Side-chain replacements in an antibody Fv against a bacterial nucleotidyltransferase domain

The target is a bacterial polymerase beta nucleotidyltransferase domain-containing protein.

Target sequence: MPRGLNVEPRHWNIIQAILMQEVPDREVRAFGSRVKASAKPHSDLDLVVMGDVALDIATQARLNDAFAESDLPWRVDVVDWATTSEAFRELIQQHTVVLQHGR

Starting Fv, with the heavy and light chains each numbered sequentially: VH: QVQLQQSGPRLVRPSQTLSLTCAISGDSITSDGYSWSWIRQSPSRGLEWLGRTIVYYRGLDDYAVSVKSRITVNPDTSRNQFTLQLNSVTPEDTALYYCARGGWEPGAPGNAFDYWGQGTLVTVSS VL: QSALTQPASVSGSPGQSITISCTGTSSVPRGLSFVSWYQQHPDKAPKVLLYEVSKRPSGVSSRFSGSKSGNTASLTISGLQAEDQADYHCSSIDSGGEIVFGGGTKLTVL

Co-folded model of the target and the binder:
């Protein structure tokens, strides 16, 4: 379980299973309240898929569907780094936790 | 080499608390990337994971839904051991109980159990 | 019903290959990427053979291999030997993120 990620261990198992199945080759990081001291029980999980090549539409849809269908008790928002503005990239980079390295 | 040595009583009466201890040698209960679990085995239900303690990260605990209201897994870092406490037992809690280390090398992901205790058969009977 | 379904028994002759299946029910929709396999001889604790589908720990024979397809994971034992006679368990993560085991498979070597 990654240090600095504020989720329950069983929820981490769900997150890990989805990322490994849907985007095994990509580095994925968490940002936002769940990697800061400000996380609340109902806070969203904010993820960013790293890389300079945008996710194709089918992969993005499968990833969004997997999180929406899961038993996670909060929403998961997935951001594509390749299509994200420079300003938002700077905000994301303030605090991240690597969830998957991509292999 | 990691060894997990179990101890505790083998007979418990209904409504009492089942308590077992798992002593760890060759590793630290605080080692990065490892969790410490209790698993039981019975003819009717096979292997059942009961719960774990994740000492290296804030001492987080995680319990199976079926026993969540009755179970506690307590680490003791000074003695390098952890305990199972299962309250209000019934004959359905009769099983062979194992402790196990979850995960592999530091930083390796995994819910796999690479080291197991020798097992303790606990009978719940009046 | 167990979240993971295994055949109750399988058999084979020395030198043959056999496969033991582990099928996820609706309660294991995405957990098979973390399937692990355990061998258990009588009166012994389980011993891990594979984790993350196909990864083999140091000291485990290359005769043991793993794969998955759809919602079914498979353990294959090649070059079957008498000492392979044991119970085999699969394990993974259910939809709630809880660790679960299959019902186990008894392998008989004839």

All structures and binding effects described here are computed, not observed in experiments.

Light Ser95 hydrogen-bonds to target Asp71, and the backbone of light Gly97 to target Asn13. How does predicted affinity change with light S95K + G97Q? It falls sharply, and the starting design stays. The variant cannot be placed reliably on the target. A side chain at light 97 may disturb the backbone bond, but either replacement could be responsible.

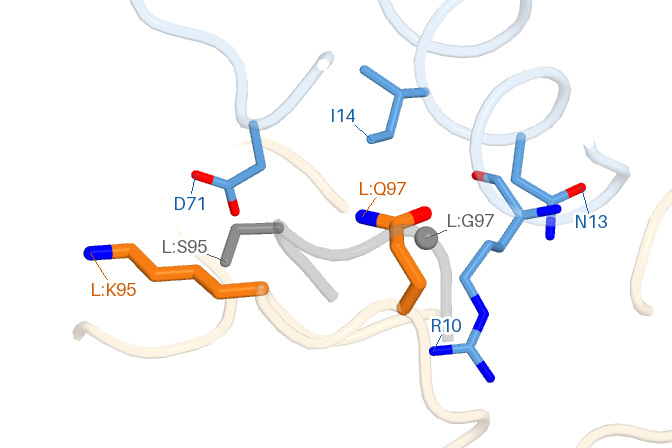
Light S95K + G97Q near target Arg10, Asn13, Ile14 and Asp71, with old side chains gray, new ones orange and target residues blue. Here and below, any dashes link polar atoms that lie close in one sampled model; the discussion ignores those that don't recur across predictions.

Heavy Tyr56 hydrogen-bonds to the backbone of target Met1. Is predicted binding better after heavy Y56I, or not? It is worse. Isoleucine only grazes target Arg3 and has no hydroxyl to offer Met1. That loss probably outweighs a new bond from heavy Tyr57 to the target's Arg3 backbone.

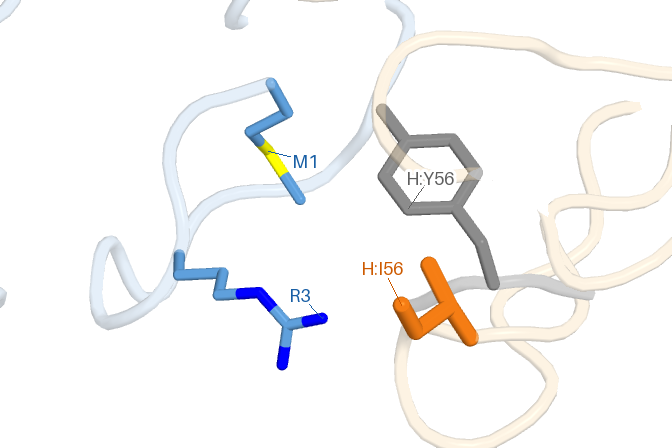
Heavy Y56I beside target Met1 and Arg3.

Heavy Asp32 forms a salt bridge with target Arg3, and heavy Arg58 hydrogen-bonds to target Asn6. Would heavy D32Y + R58Q outcompete the best design so far? Plausibly not: they are predicted to be evenly matched, and the variant is set aside. The tyrosine rests against Arg3, the glutamine finds no lasting partner, and heavy Trp104 gains contacts with target Met1, Pro9 and Trp12. Gains and losses may cancel.

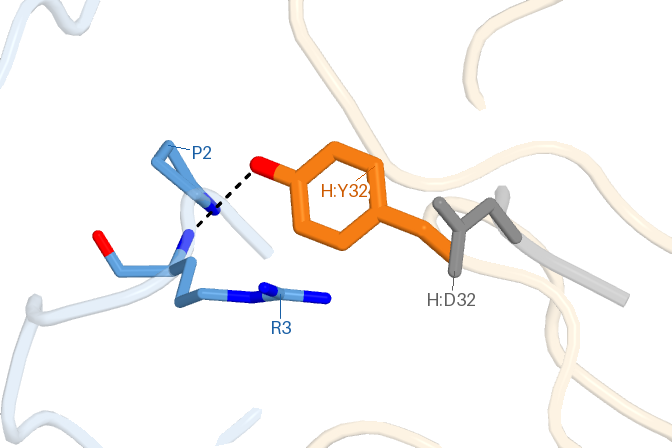
Heavy D32Y beside target Pro2 and Arg3.

Heavy Leu60 lies against target Pro9, while light Ser95 bonds to target Asp71. Is heavy L60Y + light S95Y likely to gain or lose affinity? It is predicted to lose affinity. No dependable bound structure emerges, so crowding by either large ring is only a guess.

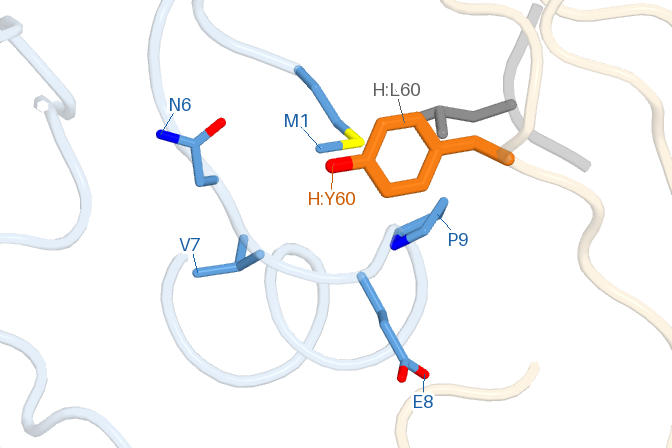
Heavy L60Y with target Met1 and Asn6 through Pro9.

Heavy Arg58 bonds to target Asn6, and light Phe34 covers Gln16, Ala17 and Met20 on a target helix. Is there any binding penalty from heavy R58Y + light F34Y? Yes, a penalty is predicted. Light Tyr34 keeps the packing and adds a hydrogen bond to Gln16, and heavy Trp104 gains contacts with target Pro9 and Trp12, but heavy Tyr58 has no stable partner. Losing the arginine or partly burying a hydroxyl may cost more than the new contacts return.

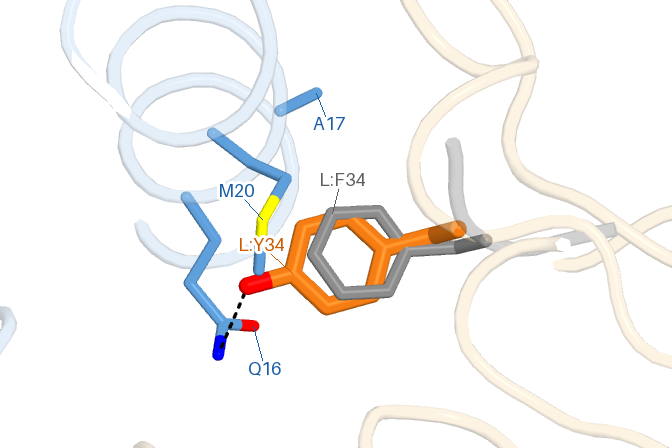
Light F34Y with target Gln16, Ala17 and Met20.

Light Arg30 pairs with target Glu22 and Glu69 and leans on Ala66, while light Gly97 bonds to target Asn13. Is it true that light R30L + G97K would leave binding unaffected? No, predicted binding drops steeply. The complex cannot be modelled with confidence. Leucine cannot form salt bridges, and lysine may not fit where glycine sat, so both are suspects.

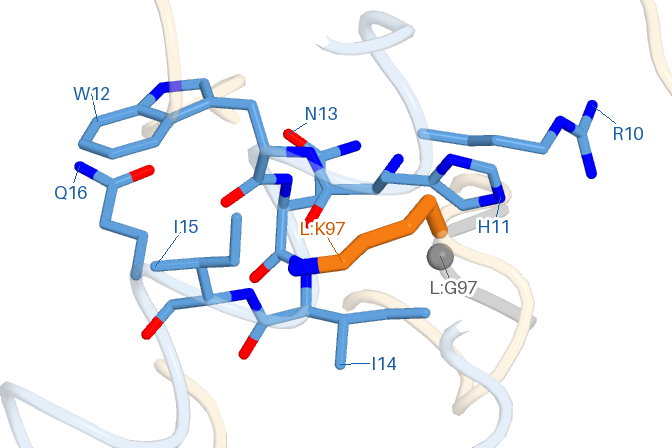
Light G97K, with the variant laid onto the earlier design's pose, beside target Arg10 through Gln16.

Heavy Pro109 brushes target Gln16, and light Gly97 makes its backbone bond to target Asn13. What happens to predicted affinity with heavy P109A + light G97S? It falls a long way, again without a trustworthy structure. Even a small side chain may be too much at light 97, although this pair does not isolate it.

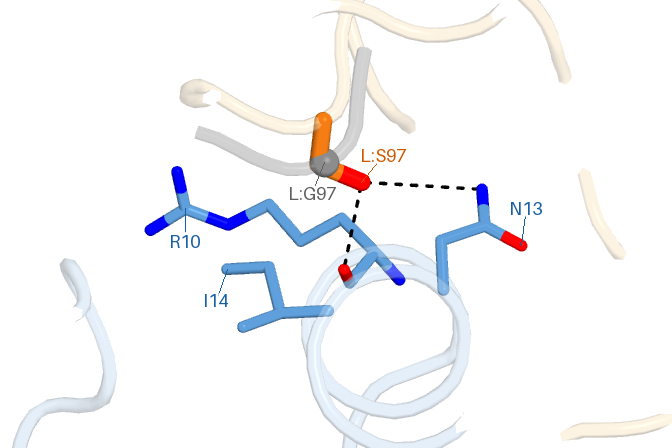
Light G97S near target Arg10, Asn13 and Ile14.

Does heavy P109L alone, replacing that same proline at the edge of target Gln16, improve binding or not? Predicted binding is essentially unchanged, and the starting design remains the best so far. Leucine makes no persistent contact. The position seems tolerant, which points toward light G97S as the cause of the previous loss, though alanine need not behave like leucine.

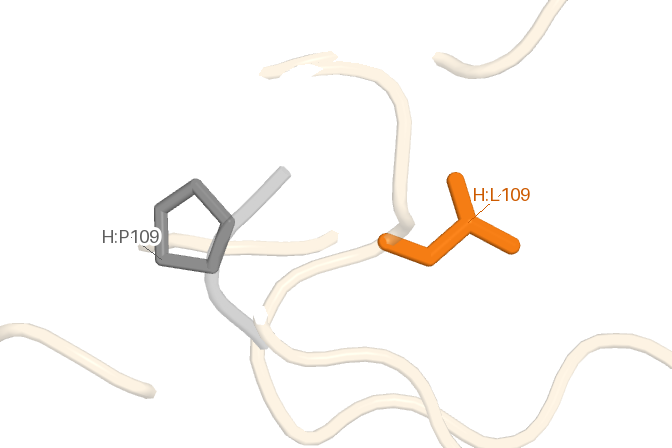
Heavy P109L, with the old binder laid onto the new pose and no target residue close enough to draw.

Light Ser33 sits against target Met20, and light Gly96 lightly touches target Arg10, Ile14 and Asp71. Would light S33G + G96S outcompete the best design so far? Yes, it is predicted to, and both replacements are carried forward. Light Gly33 only skims target Met20 and Gln21, while the light Ser96 backbone bonds to Arg10. Heavy Tyr57 takes over the bond to target Asn6 from heavy Arg58, which shifts to the target's Val7 backbone, and heavy Trp104 meets target Pro9. The loops may settle more favorably, but neither replacement can be credited alone.

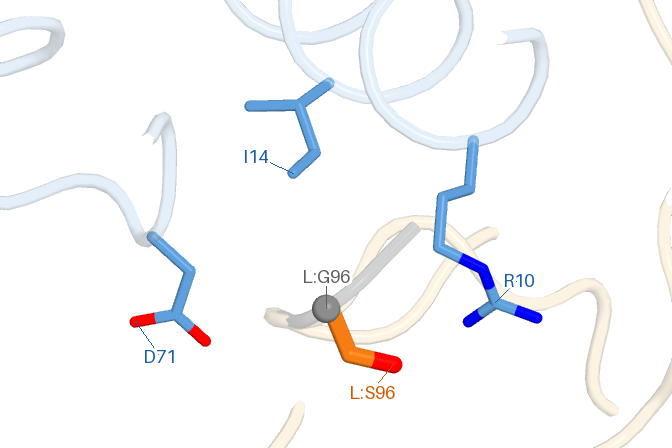
Light G96S near target Arg10, Ile14 and Asp71.

Light Ile99 just reaches target Asn13. Is light I99F likely to gain or lose affinity? A gain is predicted, making this the best design so far. Phenylalanine's contact with Asn13 is also marginal. Elsewhere, heavy Arg52 bonds to the target's Pro9 backbone, heavy Asn111 bonds to target Gln16, and light Arg30 regains a salt bridge to target Glu22. Heavy Trp104 and Pro106 lose their packing against target Pro9 and His101, respectively. The ring probably acts indirectly, by supporting neighboring loops.

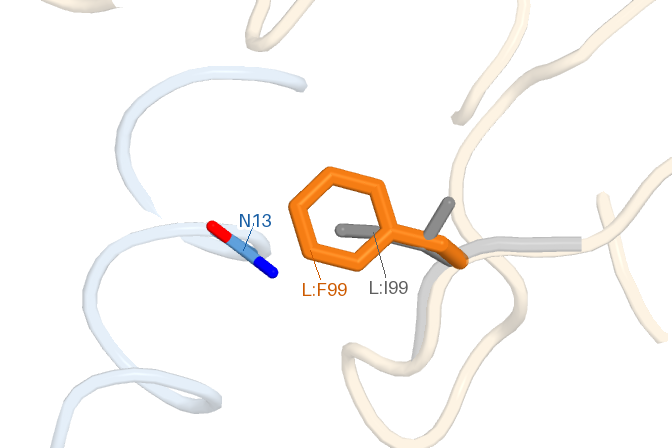
Light I99F beside target Asn13.

Heavy Tyr57 lies along target Met1, Arg3, Gly4 and Leu5, bonding to the last two through their backbones and also to Asn6. Heavy Gly110 has no regular partner. Does heavy Y57R + G110S carry any binding penalty? Yes, a large one is predicted. Arginine bonds to the backbone of target Pro2 and Leu5 without reproducing the ring's packing, and serine adds no steady contact. Heavy Tyr56 also stops packing against target Arg3, as does light Glu52 against target Met20. Loss of the ring is the likelier cause, though unproven.

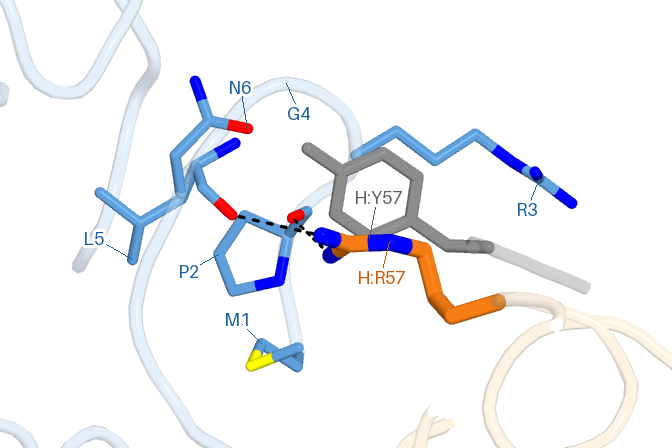
Heavy Y57R along target Met1 through Asn6.

Heavy Arg58 now makes only glancing contact with target Met1, Leu5, Asn6 and Val7. Is it true that heavy R58G would leave binding unaffected? No, binding is expected to drop. Glycine makes no stable contact, and neighboring heavy Tyr57 loses its packing with Leu5 and its bond to Asn6. Arginine may help position that tyrosine, whereas flexible glycine may loosen the loop.

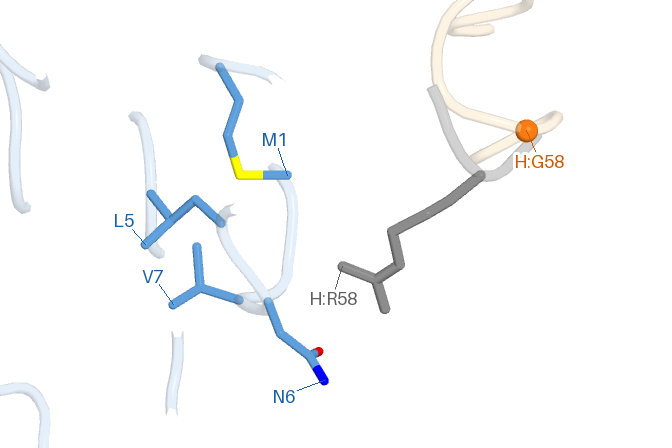
Heavy R58G near target Met1, Leu5, Asn6 and Val7.

Light Phe34 at this stage packs only against target Ala17, and light Ser95 grazes target Ile14 and Asp71. How does predicted affinity respond to light F34L + S95I? It rises, and both replacements are kept. Leucine spans target Gln16, Ala17 and Met20, while isoleucine just reaches target Ile14, Glu69 and Asp71. A branched aliphatic side chain may follow the helix better than a flat ring, but its share of the gain is unknown.

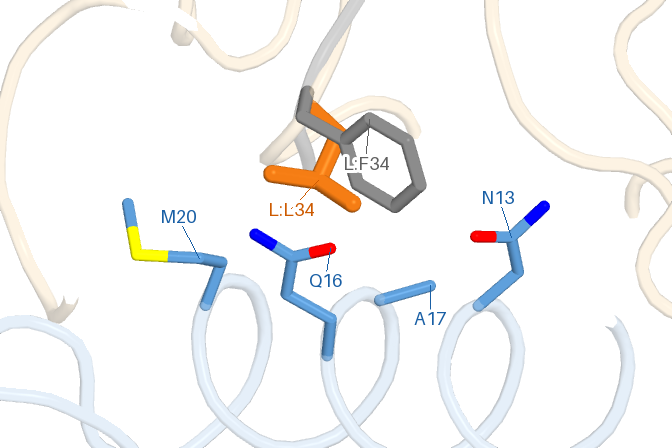
Light F34L with target Asn13, Gln16, Ala17 and Met20.

Heavy Pro106 again rests on target His101, and light Phe99 brushes target Asn13. Is binding better after heavy P106E + light F99L, or not? It is predicted to be worse. Neither new side chain holds on to the target. The cost could come from losing proline's packing and rigidity, the ring's proposed support, or both.

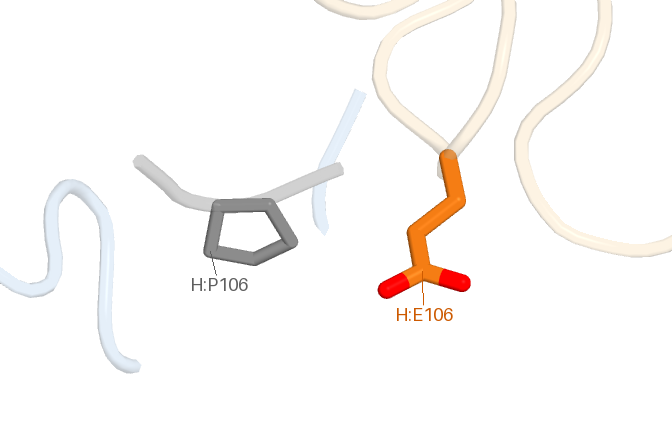
Heavy P106E, with the old binder laid onto the new pose and no target residue within drawing range.

Heavy Asp61 sits at the fringe of target Pro9, as light Phe99 does at target Asn13. Would heavy D61E + light F99A outcompete the best design so far? No, it is expected to lose. Glutamate stays marginal, and alanine has no lasting contact. Heavy Arg52 loses its bonds to target Pro9 and Asn13, and heavy Asp32 its packing against target Arg3, although heavy Trp104 gains contacts with target Met1, Pro9 and Trp12. This fits a supporting role for light Phe99 without clearing the glutamate.

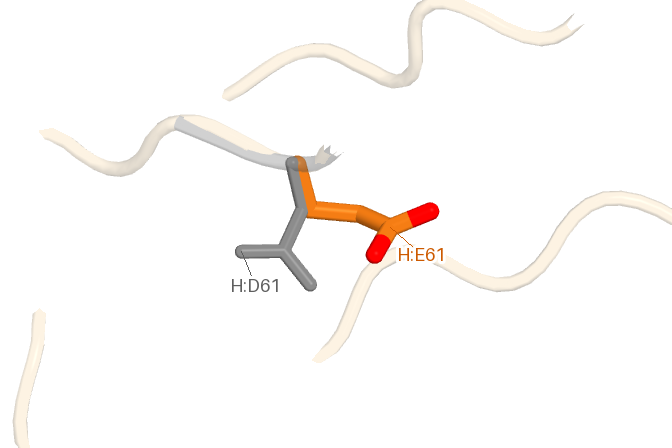
Heavy D61E, with no target residue near enough to show.

Heavy Trp104 nestles among target Met1, Pro2, Trp12 and Leu99, and light Gly97 still bonds to target Asn13. Is heavy W104V + light G97Q likely to gain or lose affinity? A large loss is predicted, with no reliable bound arrangement. Valine probably cannot cover the surface that tryptophan did, and every variant replacing light Gly97 has fared similarly, so either change might suffice.

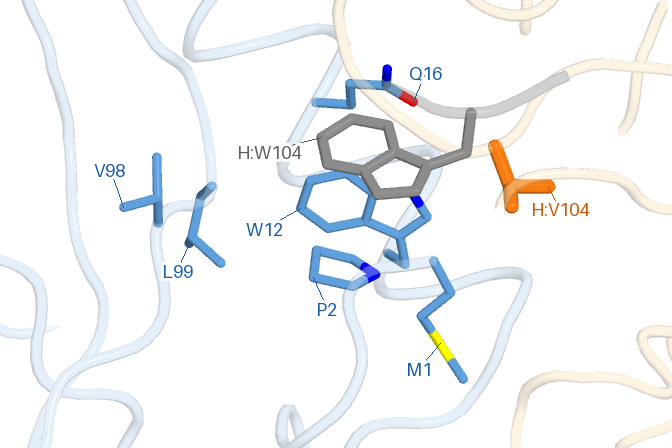
Heavy W104V, with the variant laid onto the earlier design's pose, among target Met1, Pro2, Trp12, Gln16, Val98 and Leu99.

Light Ile95 skims target Ile14, Glu69 and Asp71, and light Phe99 skims target Asn13. Is there any binding penalty from light I95S + F99L? Yes, the prediction shows one. Serine stays loosely near Ile14 and Asp71, and leucine has no steady partner. Heavy Arg52 loses its bond to target Pro9, while heavy Asp32 and Tyr56 lose packing against target Arg3. The resemblance to the light F99A variant suggests that the missing ring contributes.

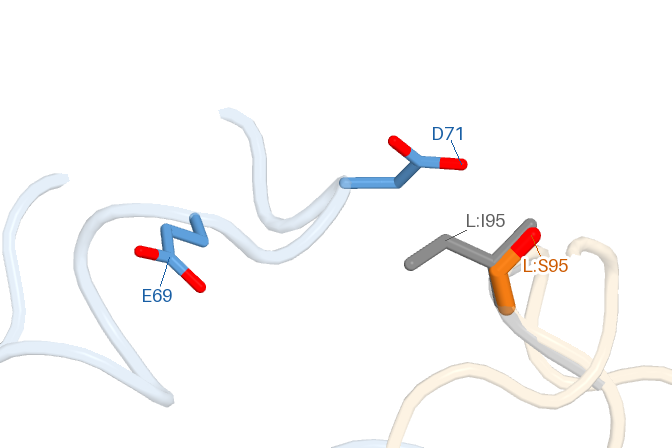
Light I95S near target Glu69 and Asp71.

The best design overall carries light S33G + F34L + S95I + G96S + I99F. It is predicted to bind far better than the start, with a confidently modelled interface.

Its sequence is: VH: QVQLQQSGPRLVRPSQTLSLTCAISGDSITSDGYSWSWIRQSPSRGLEWLGRTIVYYRGLDDYAVSVKSRITVNPDTSRNQFTLQLNSVTPEDTALYYCARGGWEPGAPGNAFDYWGQGTLVTVSS VL: QSALTQPASVSGSPGQSITISCTGTSSVPRGLGLVSWYQQHPDKAPKVLLYEVSKRPSGVSSRFSGSKSGNTASLTISGLQAEDQADYHCSSIDISGEFVFGGGTKLTVL

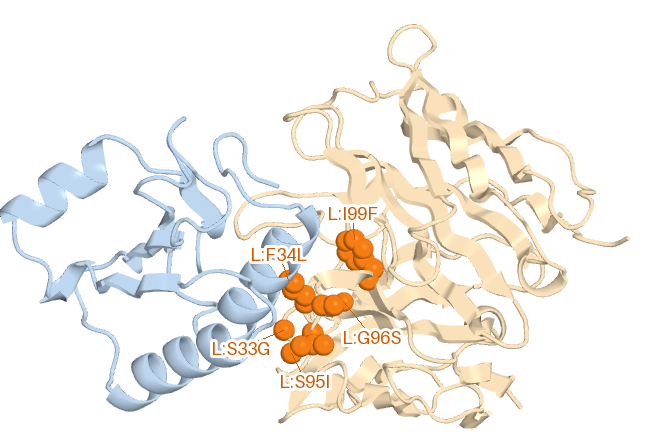
The whole final complex, with the target pale blue, the binder pale orange and side chains that differ from the start as orange spheres.

Along the target's N-terminal loop, the predictions favor aromatic side chains: tyrosines at heavy 56 and 57, which both pack and bond to the backbone, and tryptophan at heavy 104. Arginine at heavy 58 appears to support them. Target Pro9 is covered by nonpolar heavy Ile54 and Leu60. Charges are matched, with heavy Asp32 facing target Arg3, heavy Asp62 and light Glu98 facing target Arg10, and light Arg30 facing target Glu69.

Along the target helix bearing Asn13, they favor leucine at light 34 over Ala17 and Met20, backbone hydrogen bonds from light Ser96 and Gly97, and phenylalanine at light 99, apparently as indirect support. The preferences at light 33, 34, 95 and 96 rest on paired replacements only.

The predictions argue against any side chain at light 97, although that evidence also comes from pairs, and against removing the rings at heavy 56, 57 and 104 or light 99. They also caution against treating a residue with little target contact as expendable, since it may hold its neighbors in place.